The target is a FeoA family protein from Ezakiella, or possibly one domain of it.

Target sequence: MRTIEDLKINETATVKKLHGDTAVKKHIMDMGITKGTDVTLVKVAPLGDPMELRVRGYELSIRAAEAKKIEIE

Starting antibody Fv, numbered sequentially along each chain: VH: QVQLQQSGAEVKKPGESLKISCEASGYTFTDHFIGWVRQMPGKGLEWMGIIDPFYNDPRYSPPFQGQVTITADRSITTAYLEWSSLKASDTAMYYCARVVYTEDEFAFDPWGQGTLVTVSS VL: DIQMTQSPDSLAVSLGERATINCESSQTLLYKADNKNVLAWYQQKPGQPPKLLISWASNRASGVPDRFSGSGSGTSFTLTISSLQAEDVAVYYCQQLLGKILTFGQGTRLEIK

Here is the predicted structure of the unmutated complex.
């Protein structure tokens, strides 16, 4: 399974599926990340956490634990 | 103020299971990762892994992947290091430490007092 | 993985003299976004857990005497004790925290000559 955690800097991929329990999925969706959304990895902090994404023209930070639950094409 | 209190020393036999603990106090537990470090007798420090306690999400150093389990229970502000089947080569001092990441500090700070694990026939 | 190599493995220094410990990384430790090197130094006295001395390569931790200083950048770093005291007898470790896999140097034992 390929996830957002596997993206390279400046790589764009399309979200295929969200994993995790209902609360985790709701949190990810509230950030604007849903099936069919294009996401681009902008930068990664030391330790690989957090990761900064570009989504729908804006940037947001997510935890590596969240990135692992976001399957991409 | 910030403290990491580890469980007491253990004397075990090969093949036995063990779960040691690291109880955090004096800060918001879920704001910082917890790391585990092994120090074999007379040897240096080896990073074993870290855990995101908010999500109970560990990352392991490759030699320790599949050899130990790192978990956290945020309801009691405690991280754990667990072996399902101890080996004599697991004899070591084990430290937990808080990972701090601020503009002024990026390091393991503070460290727990250590848990000595002795595995012998 | 980023390898960390310390030198020397041990040294003996007279009280009041300068001690210098080196740490080399196999890759740059520069975090470009903040233009800061992600390296820490720890002191471990016999029978005690390690204690933080320096983070961000040069930032002294709270309560650490000002005789301890860190310097360097990229792949080469130095811990300096400007006037060695008896209580400074310990093993010193560097650590990189830039990568996903954290690594320590092998340690440097410091003794009084």
């Amino acid at each position: 399974m390929r996830t957002i955690e596997d993206l390279k800097i400046n790589e764009t991929a399309t979200v295929k599926k969200l994993h995790g329990d209902t609360a985790v999925k709701k949190h990810i969706m509230d950030m604007g990340i849903t099936k069919g959304t294009d996401v681009t990895l902008v930068k990664v902090a030391p330790l690989g956490d957090p990761m900064e994404l570009r989504v729908r023209g804006y940037e947001l930070s997510i935890r590596a634990a969240e990135a692992k639950k976001i399957e991409i094409e | 103020q910030v403290q990491l209190q580890q469980s007491g020393a253990e004397v075990k036999k090969p093949g036995e299971s063990l779960k040691i603990s690291c109880e955090a106090s004096g800060y918001t537990f879920t704001d910082h990762f917890i790391g585990w470090v092994r120090q074999m007798p007379g040897k240096g420090l080896e990073w074993m892994g870290i855990i995101d306690p908010f999500y109970n999400d560990p990352r392991y150093s490759p030699p320790f992947q599949g050899q130990v389990t790192i978990t956290a229970d945020r309801s009691i502000t405690t991280a754990y290091l667990e072996w399902s089947s101890l080996k004599a080569s697991d004899t070591a001092m084990y430290y937990c430490a808080r990972v701090v990441y601020t503009e002024d500090e990026f390091a393991f700070d503070p460290w727990g007092q250590g848990t000595l694990v002795t595995v012998s026939s | 993985d980023i390898q960390m190599t310390q030198s020397p493995d041990s040294l003996a220094v007279s009280l009041g003299e300068r001690a210098t410990i080196n740490c080399e990384s196999s890759q740059t430790l520069l975090y470009k976004a903040d233009n800061k090197n992600v390296l820490a130094w720890y002191q471990q006295k016999p029978g005690q857990p390690p204690k933080l001395l320096i983070s961000w390569a040069s930032n002294r931790a709270s309560g650490v005497p000002d005789r301890f200083s860190g310097s360097g950048s990229g792949t080469s770093f130095t811990l300096t004790i400007s006037s060695l005291q008896a209580e400074d007898v310990a093993v010193y470790y560097c650590q990189q925290l830039l990568g996903k896999i954290l690594t320590f140097g092998q340690g440097t034992r410091l003794e009084i000559k």

The structures and binding effects described here are computed estimates, and it would take experiments to confirm them.

What happens when L:V38, in CDR-L1, grows into a leucine? (H: and L: mark the antibody's heavy and light chains, and residues without a prefix belong to the target.) Before the L:V38L mutation, the valine only grazes P46, in a target loop.

The change is predicted to diminish binding. The model cannot place this design on the target with any confidence, so there are no new contacts to read. Leucine may be too long for the space, but that is a guess. The starting design remains the template, the best so far and the base for the next mutation.

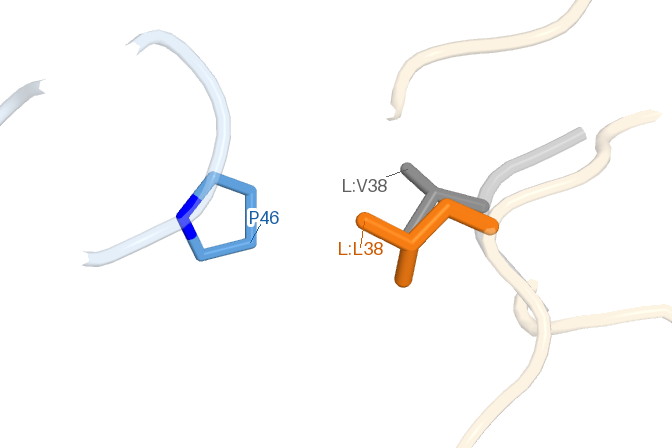
L:V38L beside target P46, with the old side chain in gray, the new one in orange and the target's residues in blue. Here and below, any dashes link polar atoms that lie close in one sampled model; the text counts only contacts that most of the models share.

Does H:D57, in CDR-H2, need its charge? The aspartate rests against A65 and K68 in a target helix and forms a salt bridge with K68. H:D57N keeps nearly the same shape but is neutral.

This design comes out behind in the prediction and is set aside. The asparagine holds no lasting contact with the target. Elsewhere, H:T30 and H:Y101 gain contacts while L:L98 and L:K100 lose theirs at L47 and G48. Without the attraction to K68, a side chain this short probably has little to hold it against the helix.

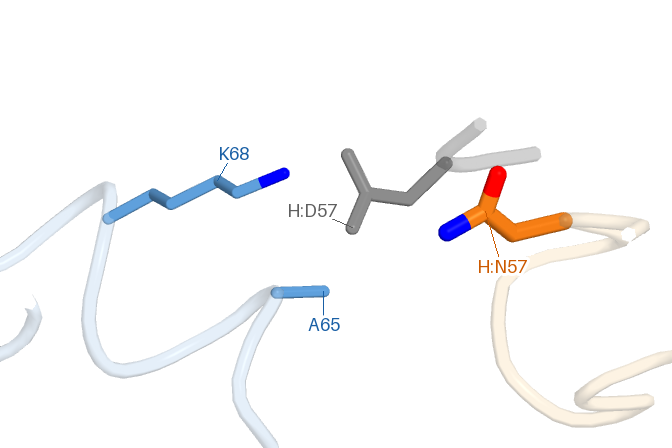
H:D57N with target A65 and K68.

How does the interface respond to H:Y101Q, which trades an aromatic ring in CDR-H3 for a slimmer, polar side chain? The tyrosine lies against P46.

The design is predicted to bind more tightly, and it becomes the template. The glutamine itself only brushes P46, L47 and D49, but L:V38 now settles against P46, and L:L97 forms a backbone hydrogen bond with L47. The benefit may be indirect, with the loss of the ring letting the target loop sit closer to the light chain.

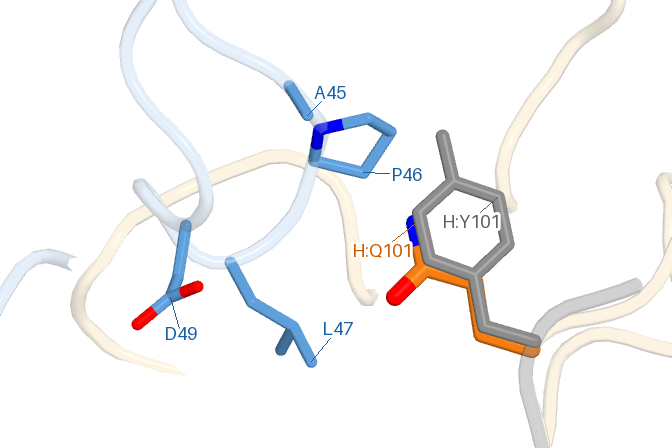
H:Y101Q near target A45, P46, L47 and D49.

Can a large ring stand in for a salt bridge? H:D57Y replaces the aspartate that touches A65 and pairs with K68.

By the model, this design is less likely to bind, so the template keeps its aspartate. The tyrosine spreads over A64, A65 and K68 and makes a hydrogen bond to E5. That broader contact apparently falls short of repaying the lost charge pair in this setting.

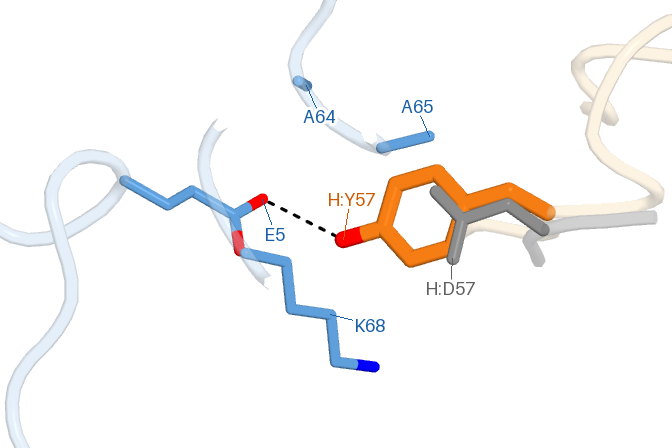
H:D57Y with target E5, A64, A65 and K68.

What about an acid with mixed neighbors? H:D52, in CDR-H2, forms a salt bridge with R63 but also sits near the like charge of D49. H:D52S removes both the attraction and the repulsion.

Binding is predicted to be weaker, and the mutation is dropped. The serine finds no stable partner on the target. The bridge to R63 seems to be worth more than any relief from removing a charge near D49.

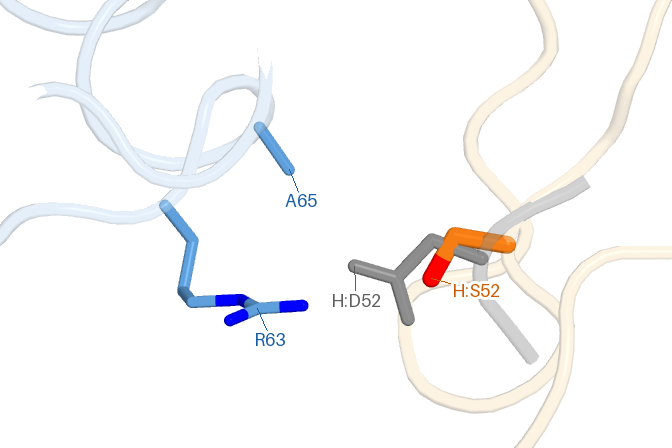
H:D52S with target R63 and A65.

Would another hydrophobic side chain serve in place of H:F33? In the template, this CDR-H1 ring lies against L47 and D49, and H:F33I swaps it for a shorter, branched group.

The prediction puts this design behind the template, which stays as it is. Isoleucine makes only glancing contact with L47, D49 and R63, while H:F106 loses touch with L47 and L:K100 with G48. The ring's reach and flat face probably help seat the target loop in a way that hydrophobicity alone cannot.

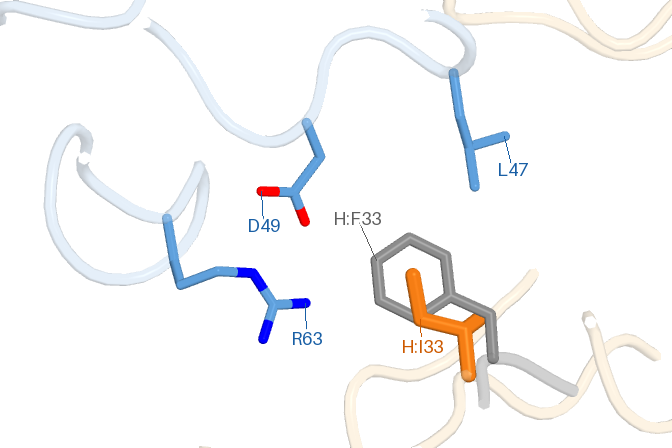
H:F33I with target L47, D49 and R63.

What does a similar swap do in CDR-H3? H:F106L puts leucine in place of a phenylalanine that presses against P46 and L47.

This mutation is predicted to boost binding, and it joins H:Y101Q in the template. Leucine touches the same residues, and the changes occur around it. H:T30 gains a backbone hydrogen bond to R63, H:F54 meets R63 and H:Q101 closes on P46. In exchange, H:F33 slips off L47, H:D57 loses its close packing with K68, and the backbone bond from L:L97 to L47 disappears. The smaller side chain may let the whole interface settle differently, though no single contact explains the gain.

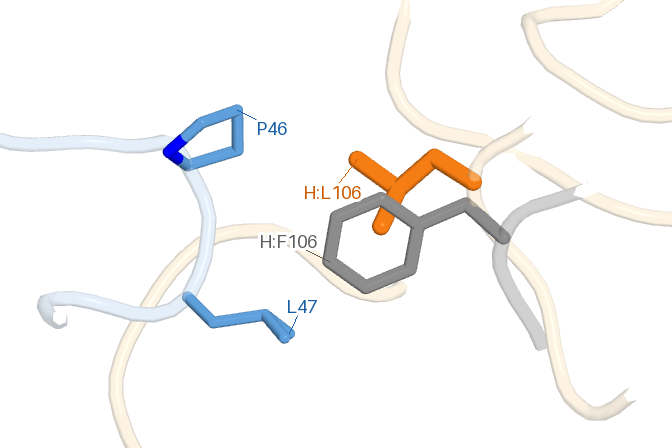
H:F106L against target P46 and L47.

What if a small side chain in CDR-L1 becomes a large one? L:A33 touches K43, on a target strand, and L:A33Y replaces its methyl group with a phenol ring.

The model makes this design more likely to bind, and the tyrosine is carried forward. It also lies against K43, while neighboring L:D34 loses its salt bridge to that lysine. An aromatic face can cover the long hydrocarbon stem of a lysine, which may outweigh the lost bridge, although the contacts alone do not show this.

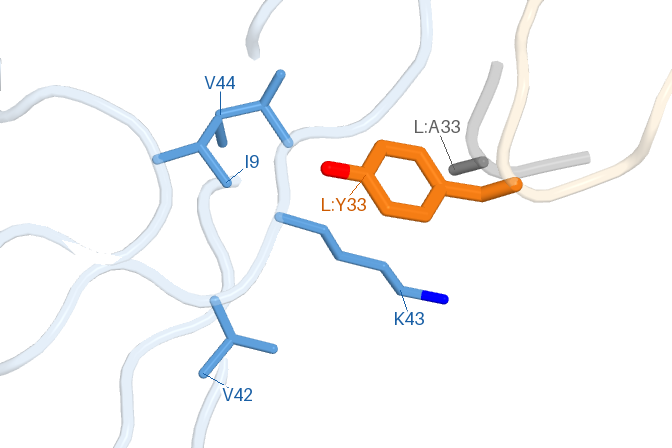
L:A33Y with target I9, V42, K43 and V44.

How does an aromatic ring fare next to L47? L:L97, in CDR-L3, sits against that target leucine, and L:L97F enlarges it.

The design is predicted to bind more weakly and goes no further. Phenylalanine still meets L47, but H:Q101 no longer rests on P46. The extra bulk may shift the target loop without gaining a new partner.

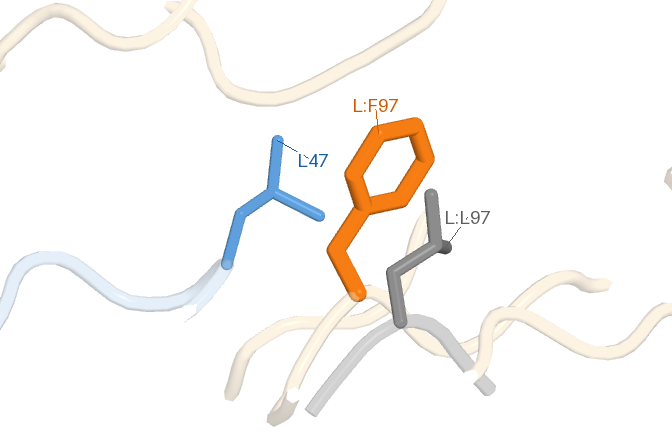
L:L97F beside target L47.

Does the size of L:L102 matter? This CDR-L3 leucine also touches L47, and L:L102T makes it smaller and partly polar.

Predicted binding is essentially unchanged, so the template keeps the leucine. Threonine maintains the contact with L47, perhaps through its methyl group, and the position seems to tolerate a smaller residue. H:Q101 loses its packing on P46 here too, a caution against blaming that loss alone for the result with L:L97F.

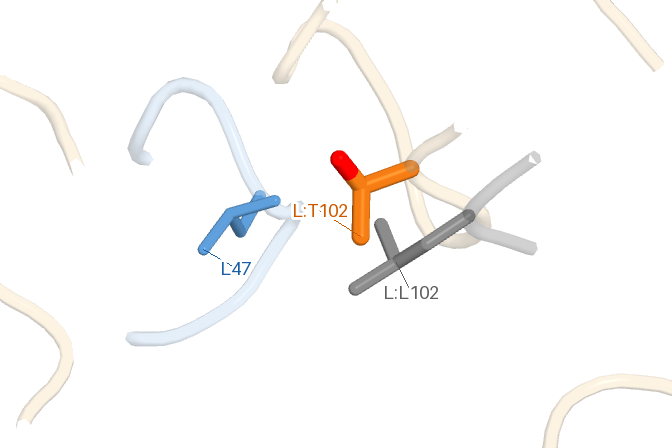
L:L102T beside target L47.

Would a hydrogen-bonding side chain suit the surface around K43? L:Y33Q replaces the tyrosine lying against that lysine with glutamine.

This design falls behind in the prediction, and the tyrosine stays. Glutamine touches K43 and bonds to the backbone of V44, L:Y31 reaches K43, and L:D34 regains its salt bridge. These additions do not explain the outcome. One possibility is that exposed polar contacts, which compete with water, are worth less here than a broad ring.

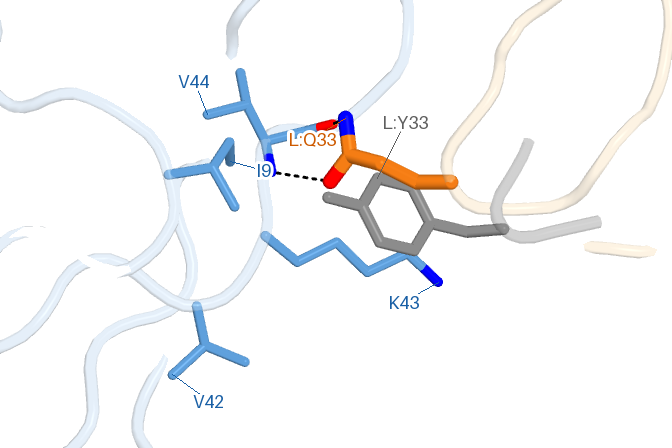
L:Y33Q with target I9, V42, K43 and V44.

What follows from shrinking H:Y55? This CDR-H2 tyrosine lies across R63, A65 and E66 and makes a hydrogen bond to E66. H:Y55V leaves a short, nonpolar side chain.

The mutation is predicted to diminish binding and is not kept. Valine reaches only A65, and H:T30 loses its backbone bond to R63, although H:F33 returns to L47. Tyrosine probably suits this spot because it offers both a ring to span the start of the helix and a hydroxyl for the glutamate.

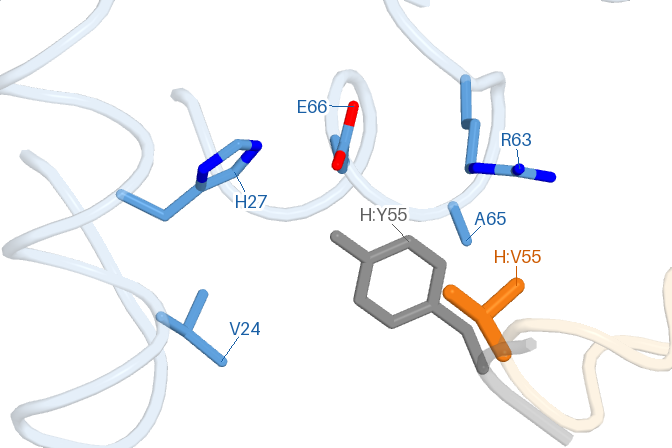
H:Y55V with target V24, H27, R63, A65 and E66.

Can leucine do the job of L:Y31? In the template, this CDR-L1 tyrosine runs along V44, A45 and P46 and forms a hydrogen bond with the backbone of V44. L:Y31L keeps a sizeable hydrophobic group there.

The design is predicted to bind far more weakly, and the template is unchanged. Leucine retains only P46. On the heavy chain, H:T30 and H:F54 let go of R63 and H:Q101 comes off P46. New hydrogen bonds from L:L97 and L:L98 to the L47 backbone, and from L:K100 to the E5 backbone, do not make up for this. The tyrosine appears to anchor the point where the strand enters the loop, helping to position the rest of the interface.

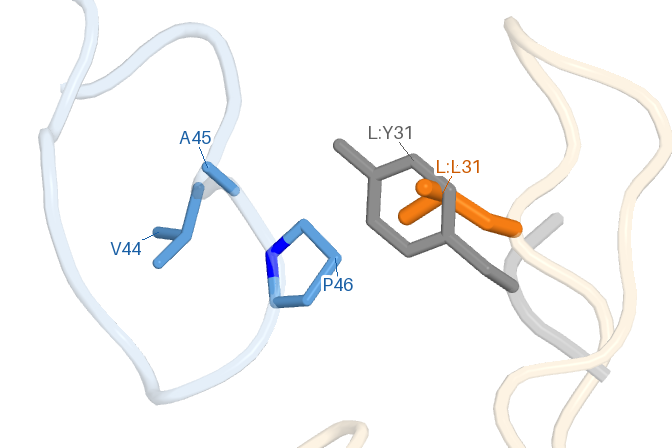
L:Y31L with target V44, A45 and P46.

Is a long, nonpolar side chain enough against K43? L:Y33M exchanges the tyrosine that touches it for a flexible methionine.

By the model, the design is less likely to bind, so the tyrosine again remains. Methionine still touches K43 and no other contact changes, which leaves the cause unclear. With alanine, glutamine and methionine all behind tyrosine, a rigid aromatic face is the plausible common requirement.

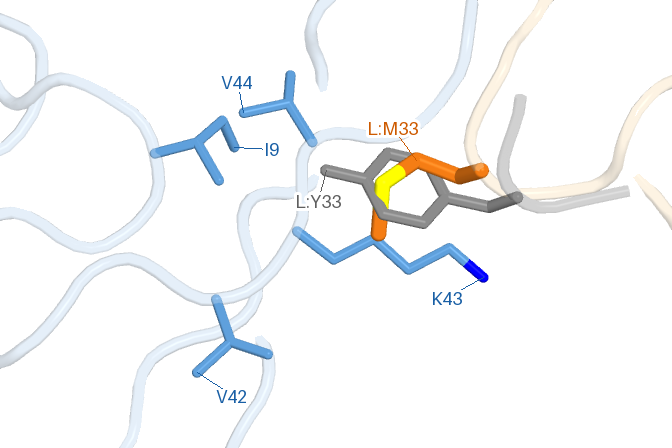
L:Y33M with target I9, V42, K43 and V44.

What happens if H:Q101 keeps roughly its size but loses its polarity? In the current template, it rests against P46 and L47 and makes hydrogen bonds to the backbone of L47 and D49. The mutation is H:Q101L.

Weaker binding is predicted, and the glutamine is retained. Leucine only skims P46, L47 and D49, and L:G99 loses its backbone bond with P46, even as H:V99, L:L97 and L:L98 gain contacts with L47. Since both tyrosine and leucine fare worse, this position seems to call for a slim side chain whose amide can satisfy the loop's exposed backbone.

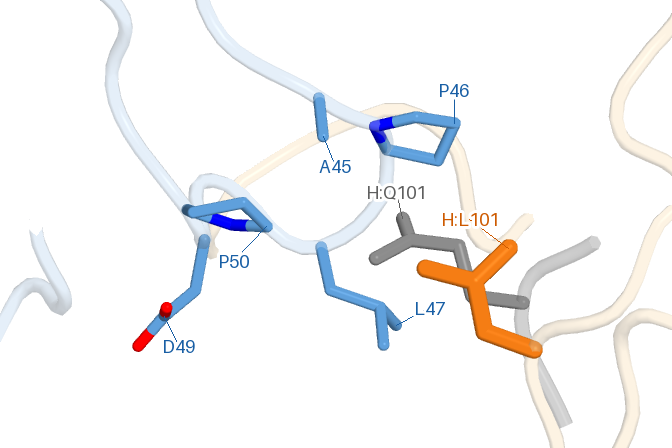
H:Q101L with target A45, P46, L47, D49 and P50.

How does a ring bearing a hydroxyl do at L:L97? L:L97Y replaces the leucine that sits against L47.

It comes out behind in the prediction, and the leucine stays. The residue now meets L47 through a backbone hydrogen bond in place of packing. H:F33 and H:I50 move against L47, and H:D52 is no longer close to D49. H:Q101 loses its packing on P46 and trades its bond to the L47 backbone for one to P46. As with phenylalanine, the ring probably nudges the loop out of its preferred seat.

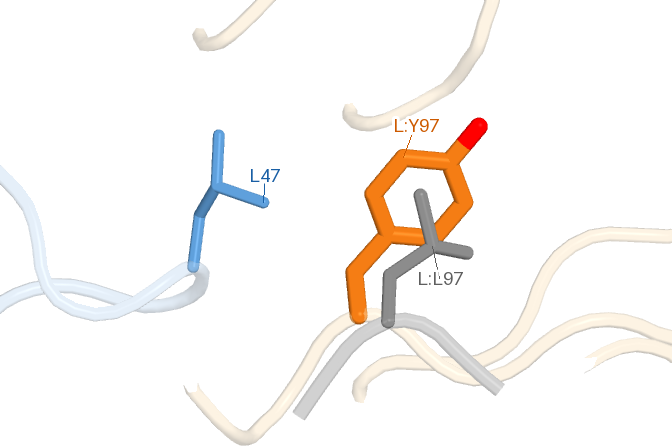
L:L97Y beside target L47.

Does a mutation behave the same way once its surroundings have changed? H:D57Y is now made in the template carrying H:F106L and L:A33Y, where the aspartate touches A65 and still forms its salt bridge with K68.

This time the prediction is about level, and the template stands. Tyrosine again covers A64, A65 and K68 and bonds to E5. The aspartate no longer packs closely against K68 in this template, so there may be less to lose by replacing it. A mutation's effect can depend on the design it is made in.

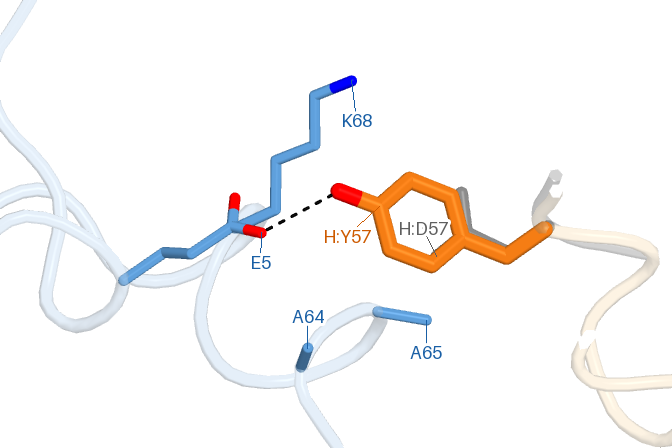
H:D57Y in the later template, with target E5, A64, A65 and K68.

The best design overall carries H:Y101Q, H:F106L and L:A33Y. It is predicted to bind far more tightly than the starting antibody, and the model is confident in its interface.

Final sequence: VH: QVQLQQSGAEVKKPGESLKISCEASGYTFTDHFIGWVRQMPGKGLEWMGIIDPFYNDPRYSPPFQGQVTITADRSITTAYLEWSSLKASDTAMYYCARVVQTEDELAFDPWGQGTLVTVSS VL: DIQMTQSPDSLAVSLGERATINCESSQTLLYKYDNKNVLAWYQQKPGQPPKLLISWASNRASGVPDRFSGSGSGTSFTLTISSLQAEDVAVYYCQQLLGKILTFGQGTRLEIK

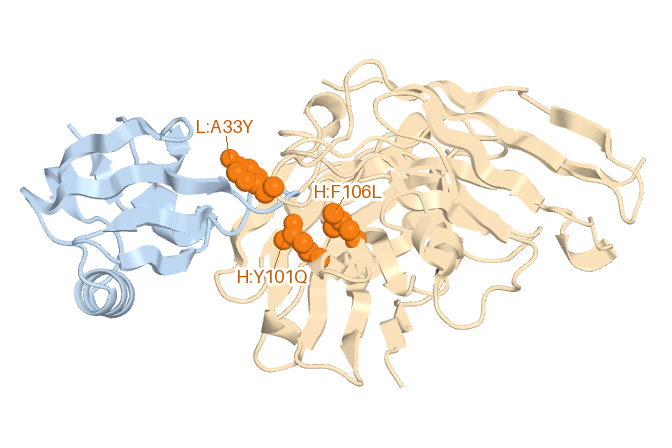
The whole final complex, with the target in pale blue, the binder in pale orange and the side chains that differ from the start as orange spheres.

What, then, does this target want from a binder? The predictions favor a close fit around the loop from A45 to D49, especially P46 and L47. They prefer leucine to an aromatic ring at H:106 and L:97, glutamine at H:101 to bond with the loop's backbone, and phenylalanine at H:33 beside D49. L:38 does better as valine than as leucine, while L:102 accepts either leucine or threonine.

On the neighboring strand, the predictions favor tyrosines: L:Y33 against K43 and, above all, L:Y31 along V44 to P46, whose replacement brings the largest predicted loss. Around R63 and the helix that follows, they favor an acid at H:52 for R63 and a tyrosine at H:55 to reach E66. Aspartate at H:57, paired with K68, is the safest choice, since tyrosine at best matches it.

The changes to avoid, by these predictions, are crowding P46 and L47, swapping the anchoring rings for smaller or more flexible side chains, and replacing the acids with small neutral residues. Added contacts alone are a poor guide, since several designs gain hydrogen bonds and are still predicted to bind more weakly.